# Minibinder variants against a HicB-like antitoxin

The target is a bacterial HicB-like antitoxin protein, or possibly one domain of it: MKRYAVVLENAGTNWAAYVPDLPGCVATGDTKKETEQLIREAIQFHLEGMIEDQLPVPEPSCQVEYVEVEG

The starting design is a minibinder of 93 residues: SYSTAKKALLDGLAMLIVAKKLIEERGIESEEQRELYEAVKKMIEEIEANINNAELFQEYFKAAHKLIRKFSKHYEMTEEDQKEGVRIANALN

This is the structural model for those sequences.
């Protein structure tokens, strides 16, 4: 099982996600929960397609950190 | 469902639009890149013309993602480019 970092963005009434290690793997949804499910499915589809096309599957290399700063 | 499938297709369409712009900005240096560019342009037109025909959503979704994977073999797509794709996808939805 591999762990790909996902960036979730709140665009107001909509949500978006992208995967830094998988170019072109994006999803949008009406809620954060829907978008999380959609990006999970998009990742699985993307990886399956790369395998079918006999392309090298990128290894997970990005991580997300929350950094506390004074505001 | 229809709503979920349409969103997935529009996400793919947004990434094709980004791919087209990147090819135009960075140039075409091989026959494979030229064929890719023409295929990307055609798929954008086909998806846009058929965005309300649910019978075609899965076929177009698969075709769009295959072209995006081919794009990645010839051109780099940075995190900034992916953010552009997200912005386009949000505007389409």

The site has a strand region and a helical region. Binder helix 1 lies against target strand residues V26, A27 and T28 and reaches the acidic D30 and E34. Binder helix 3 meets the target's helical surface from F45 to D53. A binder loop and helix 4 cover target P23, G24 and Y18 and extend toward N14.

All structures and outcomes here are computed rather than measured, so every effect on binding is a prediction. Each candidate is made from the baseline, the best design so far, and compared with it.

## 1. S72N

S72N outperforms the starting design in silico. The serine, on binder helix 3, only grazes target P23, whereas asparagine hydrogen-bonds to that residue's backbone. The longer side chain probably brings a donor within reach of the proline carbonyl. Nearby, binder K66 gains a salt bridge with target D53, and binder R69 settles against target L55. S72N enters the baseline.

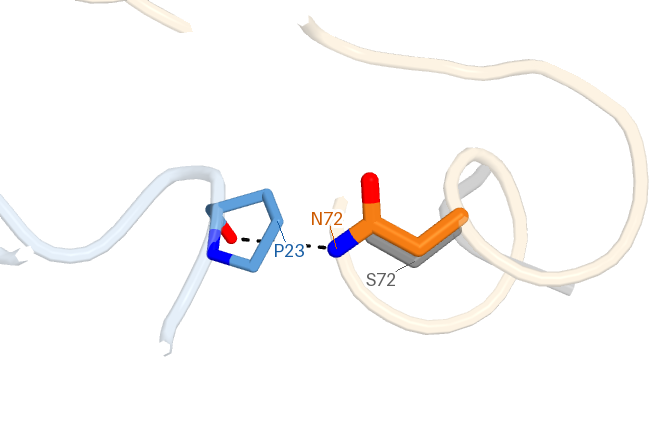
S72N beside target P23, with the old side chain in gray, the new one in orange and the target in blue. Dashes in these pictures mark polar contacts in a single prediction; the description keeps to bonds found in a majority of the models.

## 2. Q82F

Q82F is far inferior by the score. The glutamine, on binder helix 4, rests against target Y18 and P23 and hydrogen-bonds to the backbone of G24. With phenylalanine, the model cannot place the binder reliably, leaving no new contacts to interpret. A rigid, nonpolar ring may suit this spot less well than a slender, polar amide.

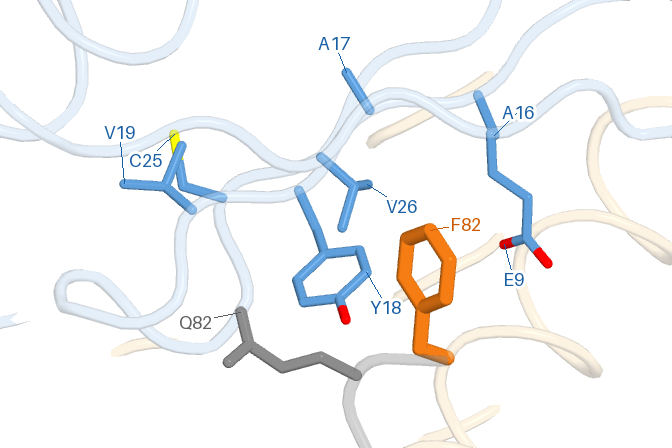
Q82F with surrounding target residues, including A16, Y18, C25 and V26.

## 3. D11N

D11N is expected to hurt. The aspartate, on binder helix 1, lies against target A27 and T28 and hydrogen-bonds to both the backbone and side chain of T28. Asparagine keeps those bonds while its packing shifts to target V26 and A27. Because the shape hardly changes, the likely cost is the lost charge: a carboxylate generally accepts hydrogen bonds more strongly than an amide.

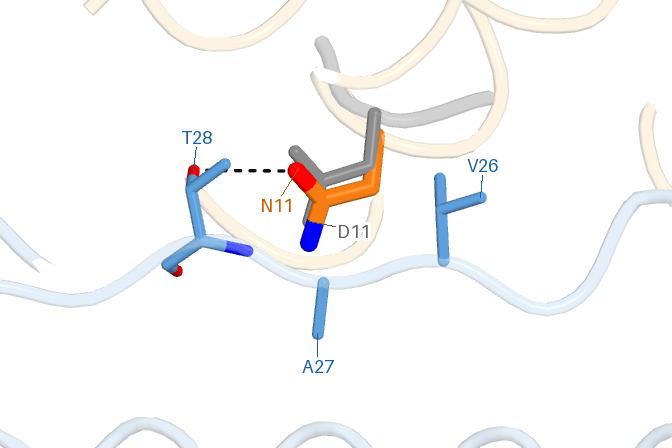
D11N next to target V26, A27 and T28.

## 4. D11N/K66E

The pair D11N/K66E underperforms in silico. Binder N11 again keeps the hydrogen bonds to target T28 without packing against it. On binder helix 3, K66 forms a salt bridge with target D53, but glutamate finds no lasting partner, and binder R69 leaves target L55. D11N is already unfavorable alone, so the share due to K66E is uncertain.

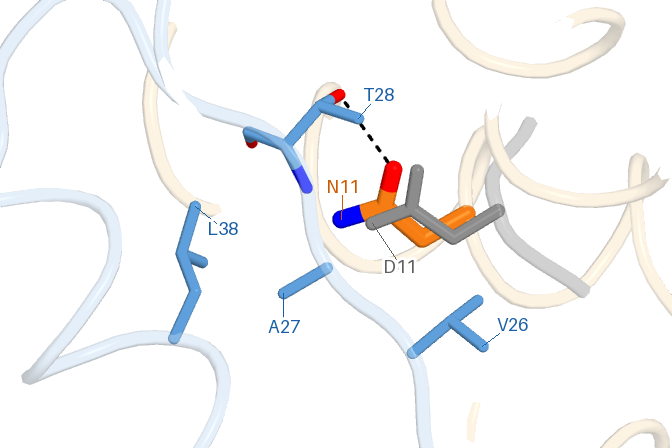
The D11N mutation with target V26, A27, T28 and L38.

## 5. F61I/H65D

F61I/H65D is superior by the score. Both original residues sit on binder helix 3 and press against target F45. Isoleucine preserves that contact with less bulk, while the new aspartate touches target H46 and hydrogen-bonds to it. Binder K62 also gains a salt bridge with target E52, although binder E79 loses its hydrogen bond to target Y18.

A carboxylate is a good partner for a histidine NH, which may explain the gain, but neither mutation is tested alone. Both join S72N in the baseline.

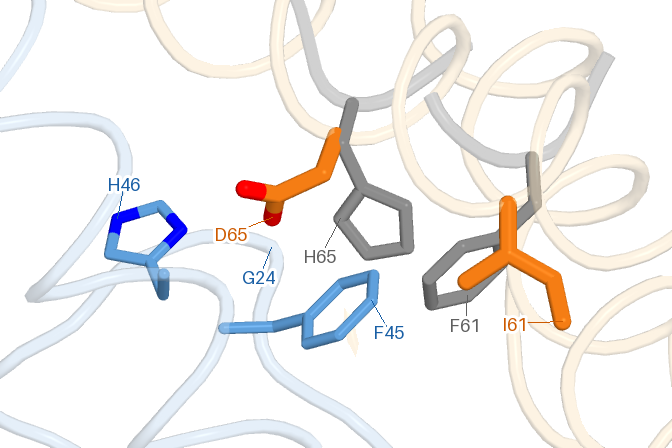
F61I and H65D with target G24, F45 and H46.

## 6. N72Y

In silico, N72Y underperforms the baseline. Tyrosine lies across target P23 and G24 but gives up the asparagine's hydrogen bond to the P23 backbone. Binder Q82 loses its contacts with the same loop, and binder E79 leaves target Y18 and sits near the like-charged target E9. The ring appears to disturb its neighbors where a small donor fits neatly.

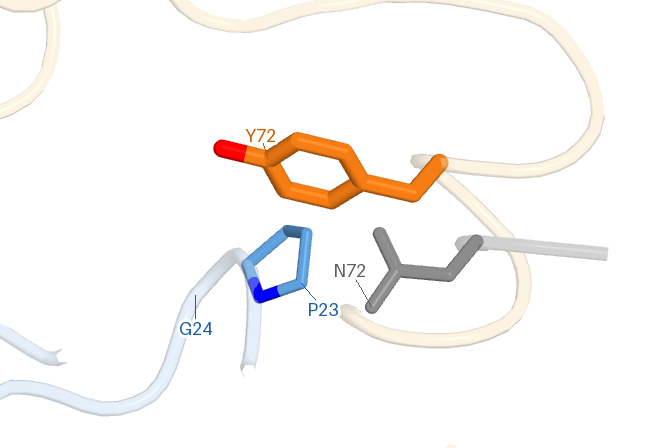
N72Y at target P23 and G24.

## 7. T4Y/D65F

Together, T4Y/D65F are expected to hurt. On binder helix 1, tyrosine keeps the threonine's contact with target L38 and adds Q37, while binder K7 loses its salt bridge to target E34. At binder position 65, phenylalanine drops the hydrogen bond and packing with target H46 and merely brushes G24. Either lost polar interaction could matter, and the mutations cannot be judged separately.

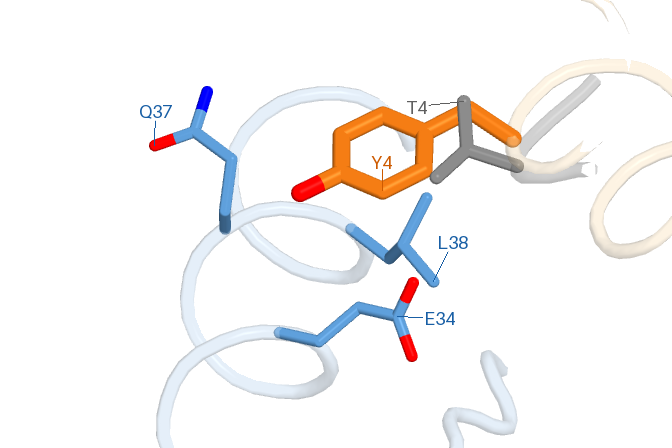
T4Y near target E34, Q37 and L38.

## 8. D11N

On the baseline that now includes F61I/H65D, D11N is inferior by the score. Asparagine still touches target A27 and bonds to the T28 side chain, but the aspartate's bond to the T28 backbone is gone. The same outcome on a different background supports a preference for a carboxylate beside this strand.

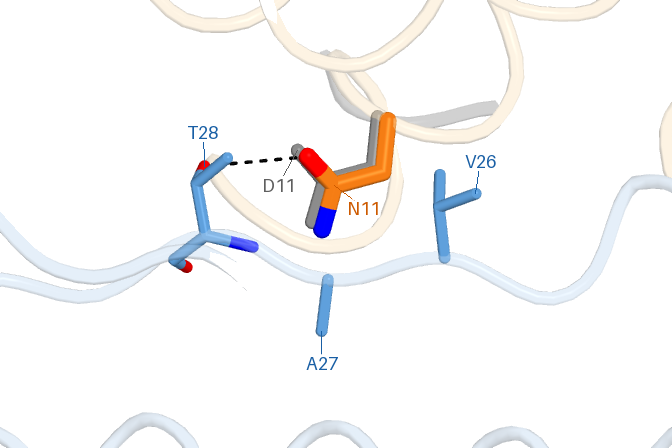
D11N alongside target strand residues V26, A27 and T28.

## 9. I61W

I61W is about level with the baseline in silico. Isoleucine contacts target F45, and tryptophan spreads over E41 and A42 as well. The extra coverage brings no evident benefit, suggesting that a moderate hydrophobic side chain against target F45 is enough. The baseline keeps I61.

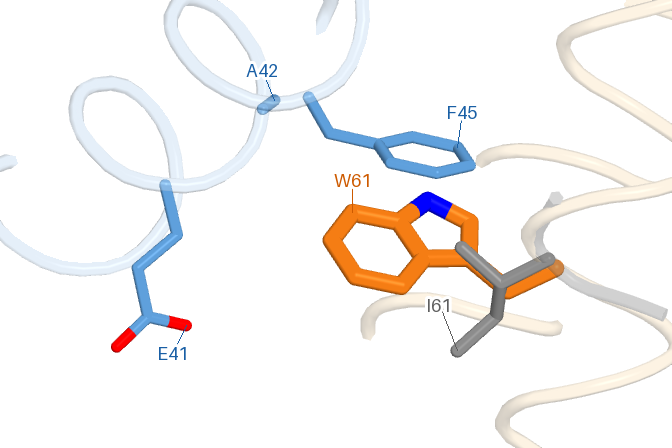
I61W facing target E41, A42 and F45.

## 10. N90V

N90V outperforms the baseline in silico by a wide margin. The asparagine, late in binder helix 4, hydrogen-bonds to target N14; valine instead nestles against target A11. New packing also appears between binder D11, R69 and M77 and target V26, L55 and G24, respectively. Binder Q82 loses its bond to the target G24 backbone, and binder V86 leaves target A16.

A small nonpolar side chain plausibly matches the alanine better and is cheaper to bury than an amide, which must shed water. N90V is carried forward.

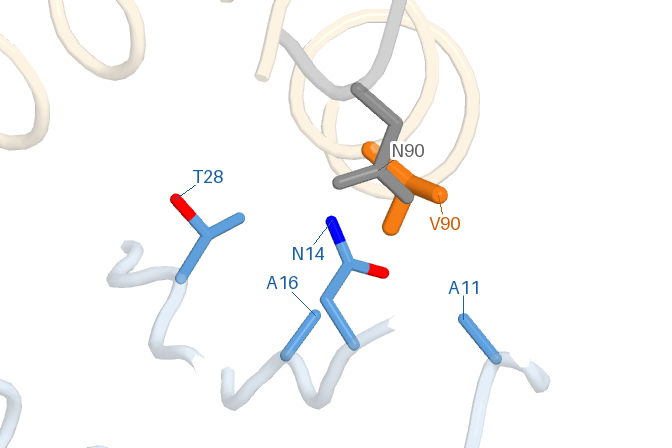
N90V among target A11, N14, A16 and T28.

## 11. K66E/Q82R

By the score, K66E/Q82R is inferior. Reversing the charge at binder position 66 turns a salt bridge with target D53 into a close approach between acids. Arginine at binder position 82 keeps the glutamine's packing with target Y18 and P23 and adds a hydrogen bond to the P20 backbone. Repulsion is a plausible cause, though the larger, charged arginine may carry its own cost.

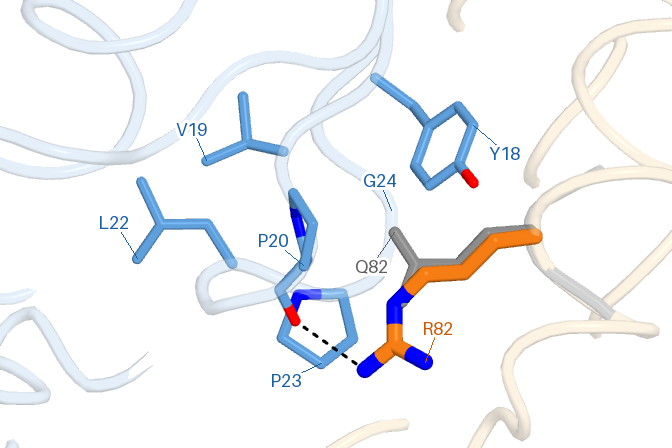
Q82R with target Y18, P20, P23 and their neighbors.

## 12. D11I/M77W

D11I/M77W is expected to hurt severely. Isoleucine still contacts target V26 and A27, but its side chain cannot make the aspartate's hydrogen bonds to T28. In the binder loop, M77 touches target P23 and G24, whereas tryptophan touches only P23. Binder helix 3 also loses packing at target F45 and H46. The missing bonds to target T28 fit the sensitivity seen with D11N, but M77W may contribute too.

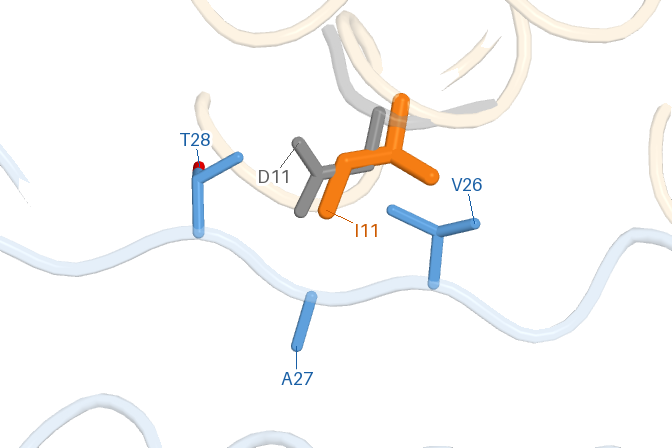
D11I against target V26, A27 and T28.

## 13. R69L

R69L underperforms in silico. On binder helix 3, arginine lies along target H46, G49, M50 and L55, hydrogen-bonds to the G49 backbone and forms a salt bridge with D53. Leucine packs against the same surface but loses the polar interactions. Arginine seems to suit this patch because its long chain covers nonpolar surface while its charged tip reaches oxygen atoms.

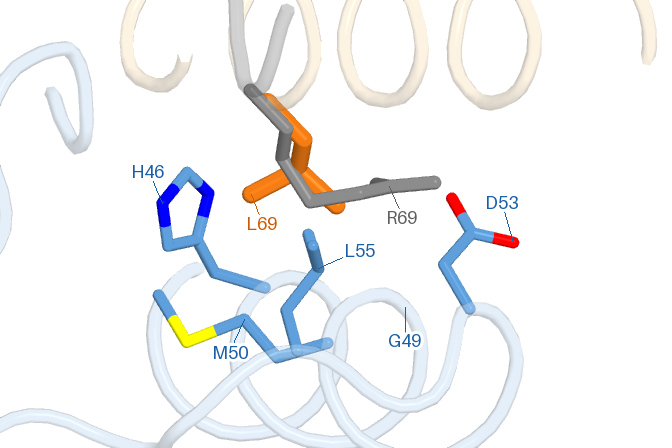
R69L with target H46, G49, M50, D53 and L55.

## 14. I61K/K73M

The I61K/K73M candidate is inferior by the score. Lysine maintains the isoleucine's contact with target F45, while methionine loses the faint contact that binder K73 has with target L55. Binder D65 and R69 both disengage from target H46. A charge beside the aromatic ring may unsettle this part of the interface, although neither mutation is isolated.

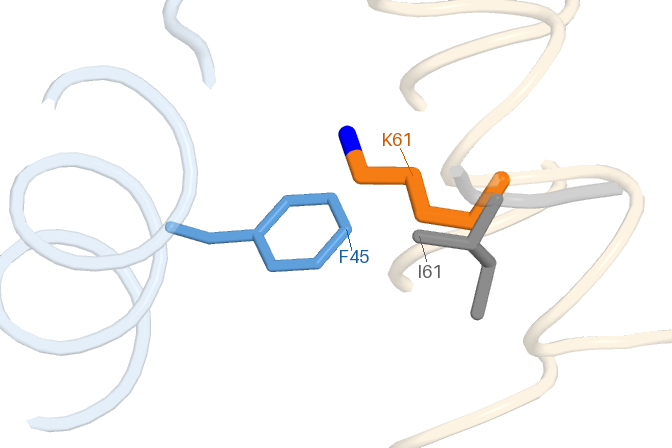
I61K beside target F45.

## 15. Q82L

Q82L is expected to hurt. Leucine contacts target Y18 and P23 just as glutamine does, and binder M77 slips away from target G24. Binder Q82 has no backbone hydrogen bond to lose in this baseline, so the contacts explain little. An unbranched, polar side chain may simply fit better beside the target loop.

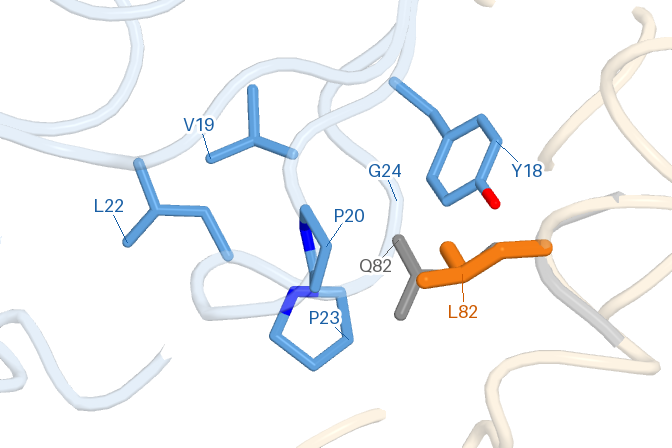
Q82L near target Y18, P23, G24 and adjacent residues.

## 16. A63L

A63L makes essentially no difference by the score. Neither alanine nor leucine at this position on binder helix 3 keeps contact with the target, so the added bulk probably lies outside the interface. The baseline retains A63.

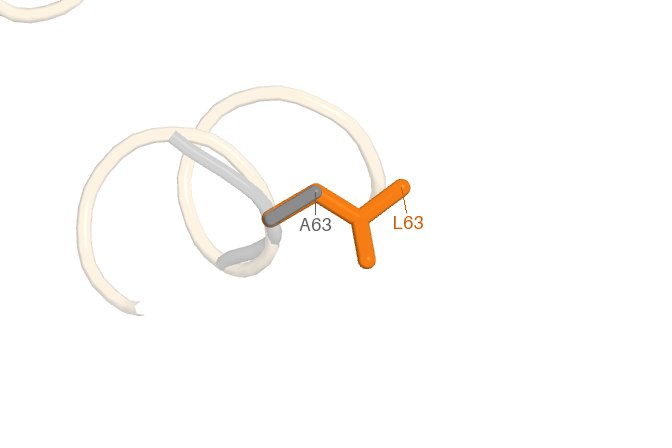
A63L on the binder, with no target residue near enough to be drawn.

## 17. M15F/I68L

M15F/I68L underperforms the baseline in silico. On binder helix 1, phenylalanine touches target G24 and V26, as methionine does. On binder helix 3, I68 skims target P23 and G24, and leucine skims only G24. Binder D65 and R69 lose packing with target H46, as does binder M77 with target G24. Altered side-chain shapes may shift how the helices sit, with either mutation or both responsible.

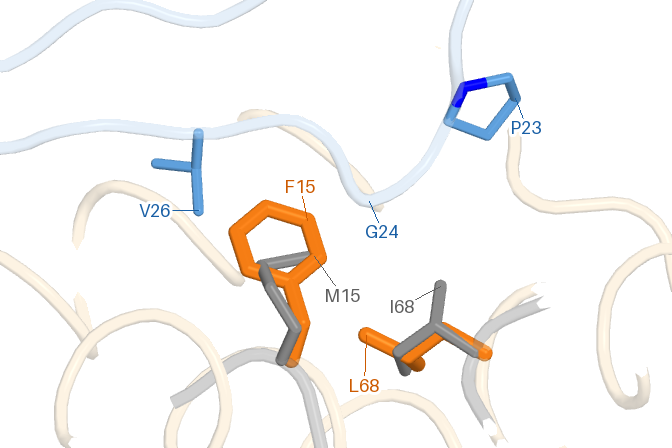
M15F and I68L around target P23, G24 and V26.

## 18. D11Y

D11Y is far inferior to the baseline by the score. The aspartate fits against target V26, A27 and T28 and hydrogen-bonds to T28, whereas the tyrosine variant yields no trustworthy model of the complex. A large ring presumably cannot reproduce the close polar fit of a short carboxylate.

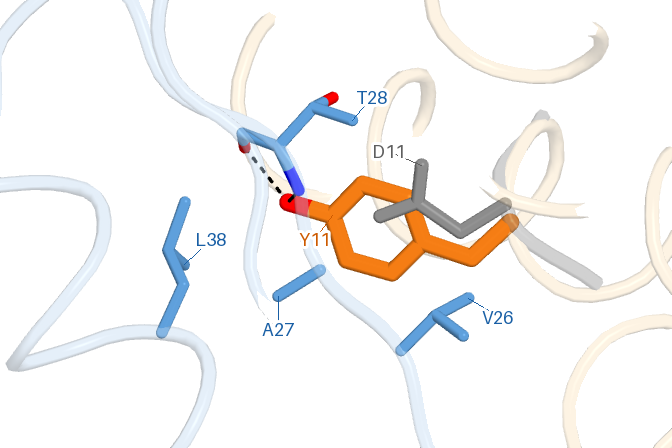
D11Y with target V26, A27, T28 and L38.

## 19. Q82F/N93Q

The combination Q82F/N93Q is expected to hurt. Phenylalanine extends the contacts of binder position 82 from target Y18 and P23 to G24 and C25. However, binder E79 loses its hold on target Y18, and binder M77 leaves target G24. At the binder's C terminus, glutamine keeps the asparagine's hydrogen bond to target T28 and adds packing there. The ring may displace useful neighbors. The drop is smaller than for Q82F alone, but the baseline also differs, so N93Q cannot be credited.

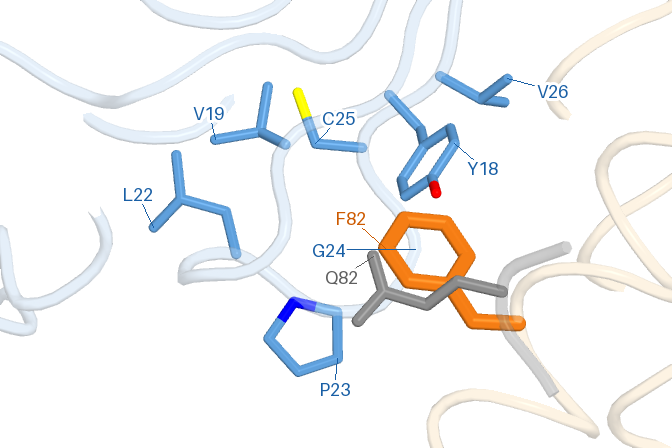
Q82F amid target residues including Y18, P23, G24 and C25.

## The best design

The best design is candidate 10, which carries F61I/H65D/S72N/N90V. It far outperforms the starting design in silico, and its interface is predicted with confidence.

Its sequence is: SYSTAKKALLDGLAMLIVAKKLIEERGIESEEQRELYEAVKKMIEEIEANINNAELFQEYIKAADKLIRKFNKHYEMTEEDQKEGVRIAVALN

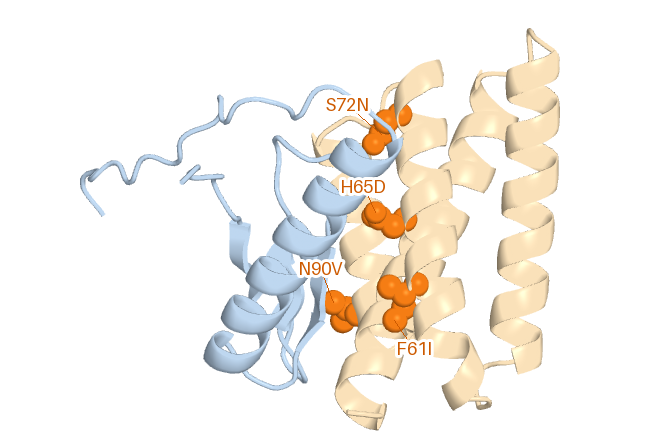
The whole final complex, with the target in pale blue, the binder in pale orange and side chains that differ from the start as orange spheres.

## What this target wants from a binder

On binder helix 1, the predictions favor aspartate at position 11, hydrogen-bonded to the backbone and side chain of target T28. Even asparagine falls short. Around it, binder K7 pairs with target D30 and E34, and binder M15 covers target G24 and V26.

On binder helix 3, they favor a hydrophobic residue at position 61 against target F45, with isoleucine as good as tryptophan, together with aspartate at position 65 for target H46. Binder K62, K66 and R69 complement the acidic target E52 and D53, and the arginine supplies packing as well. Binder position 72 does best with asparagine, a compact donor for the backbone of target P23.

On binder helix 4, the preferred residues are glutamine at position 82, against target Y18 and P23, and the small, nonpolar valine at position 90, against target A11.

The predictions argue against aromatic rings at binder positions 11, 72 and 82, and against leucine at 69 or 82. Evidence from paired mutations, which is less certain, also disfavors an acid at binder position 66, lysine at 61 and phenylalanine at 65. Across the site, matching each patch in size, charge and hydrogen bonding is expected to help more than covering extra surface.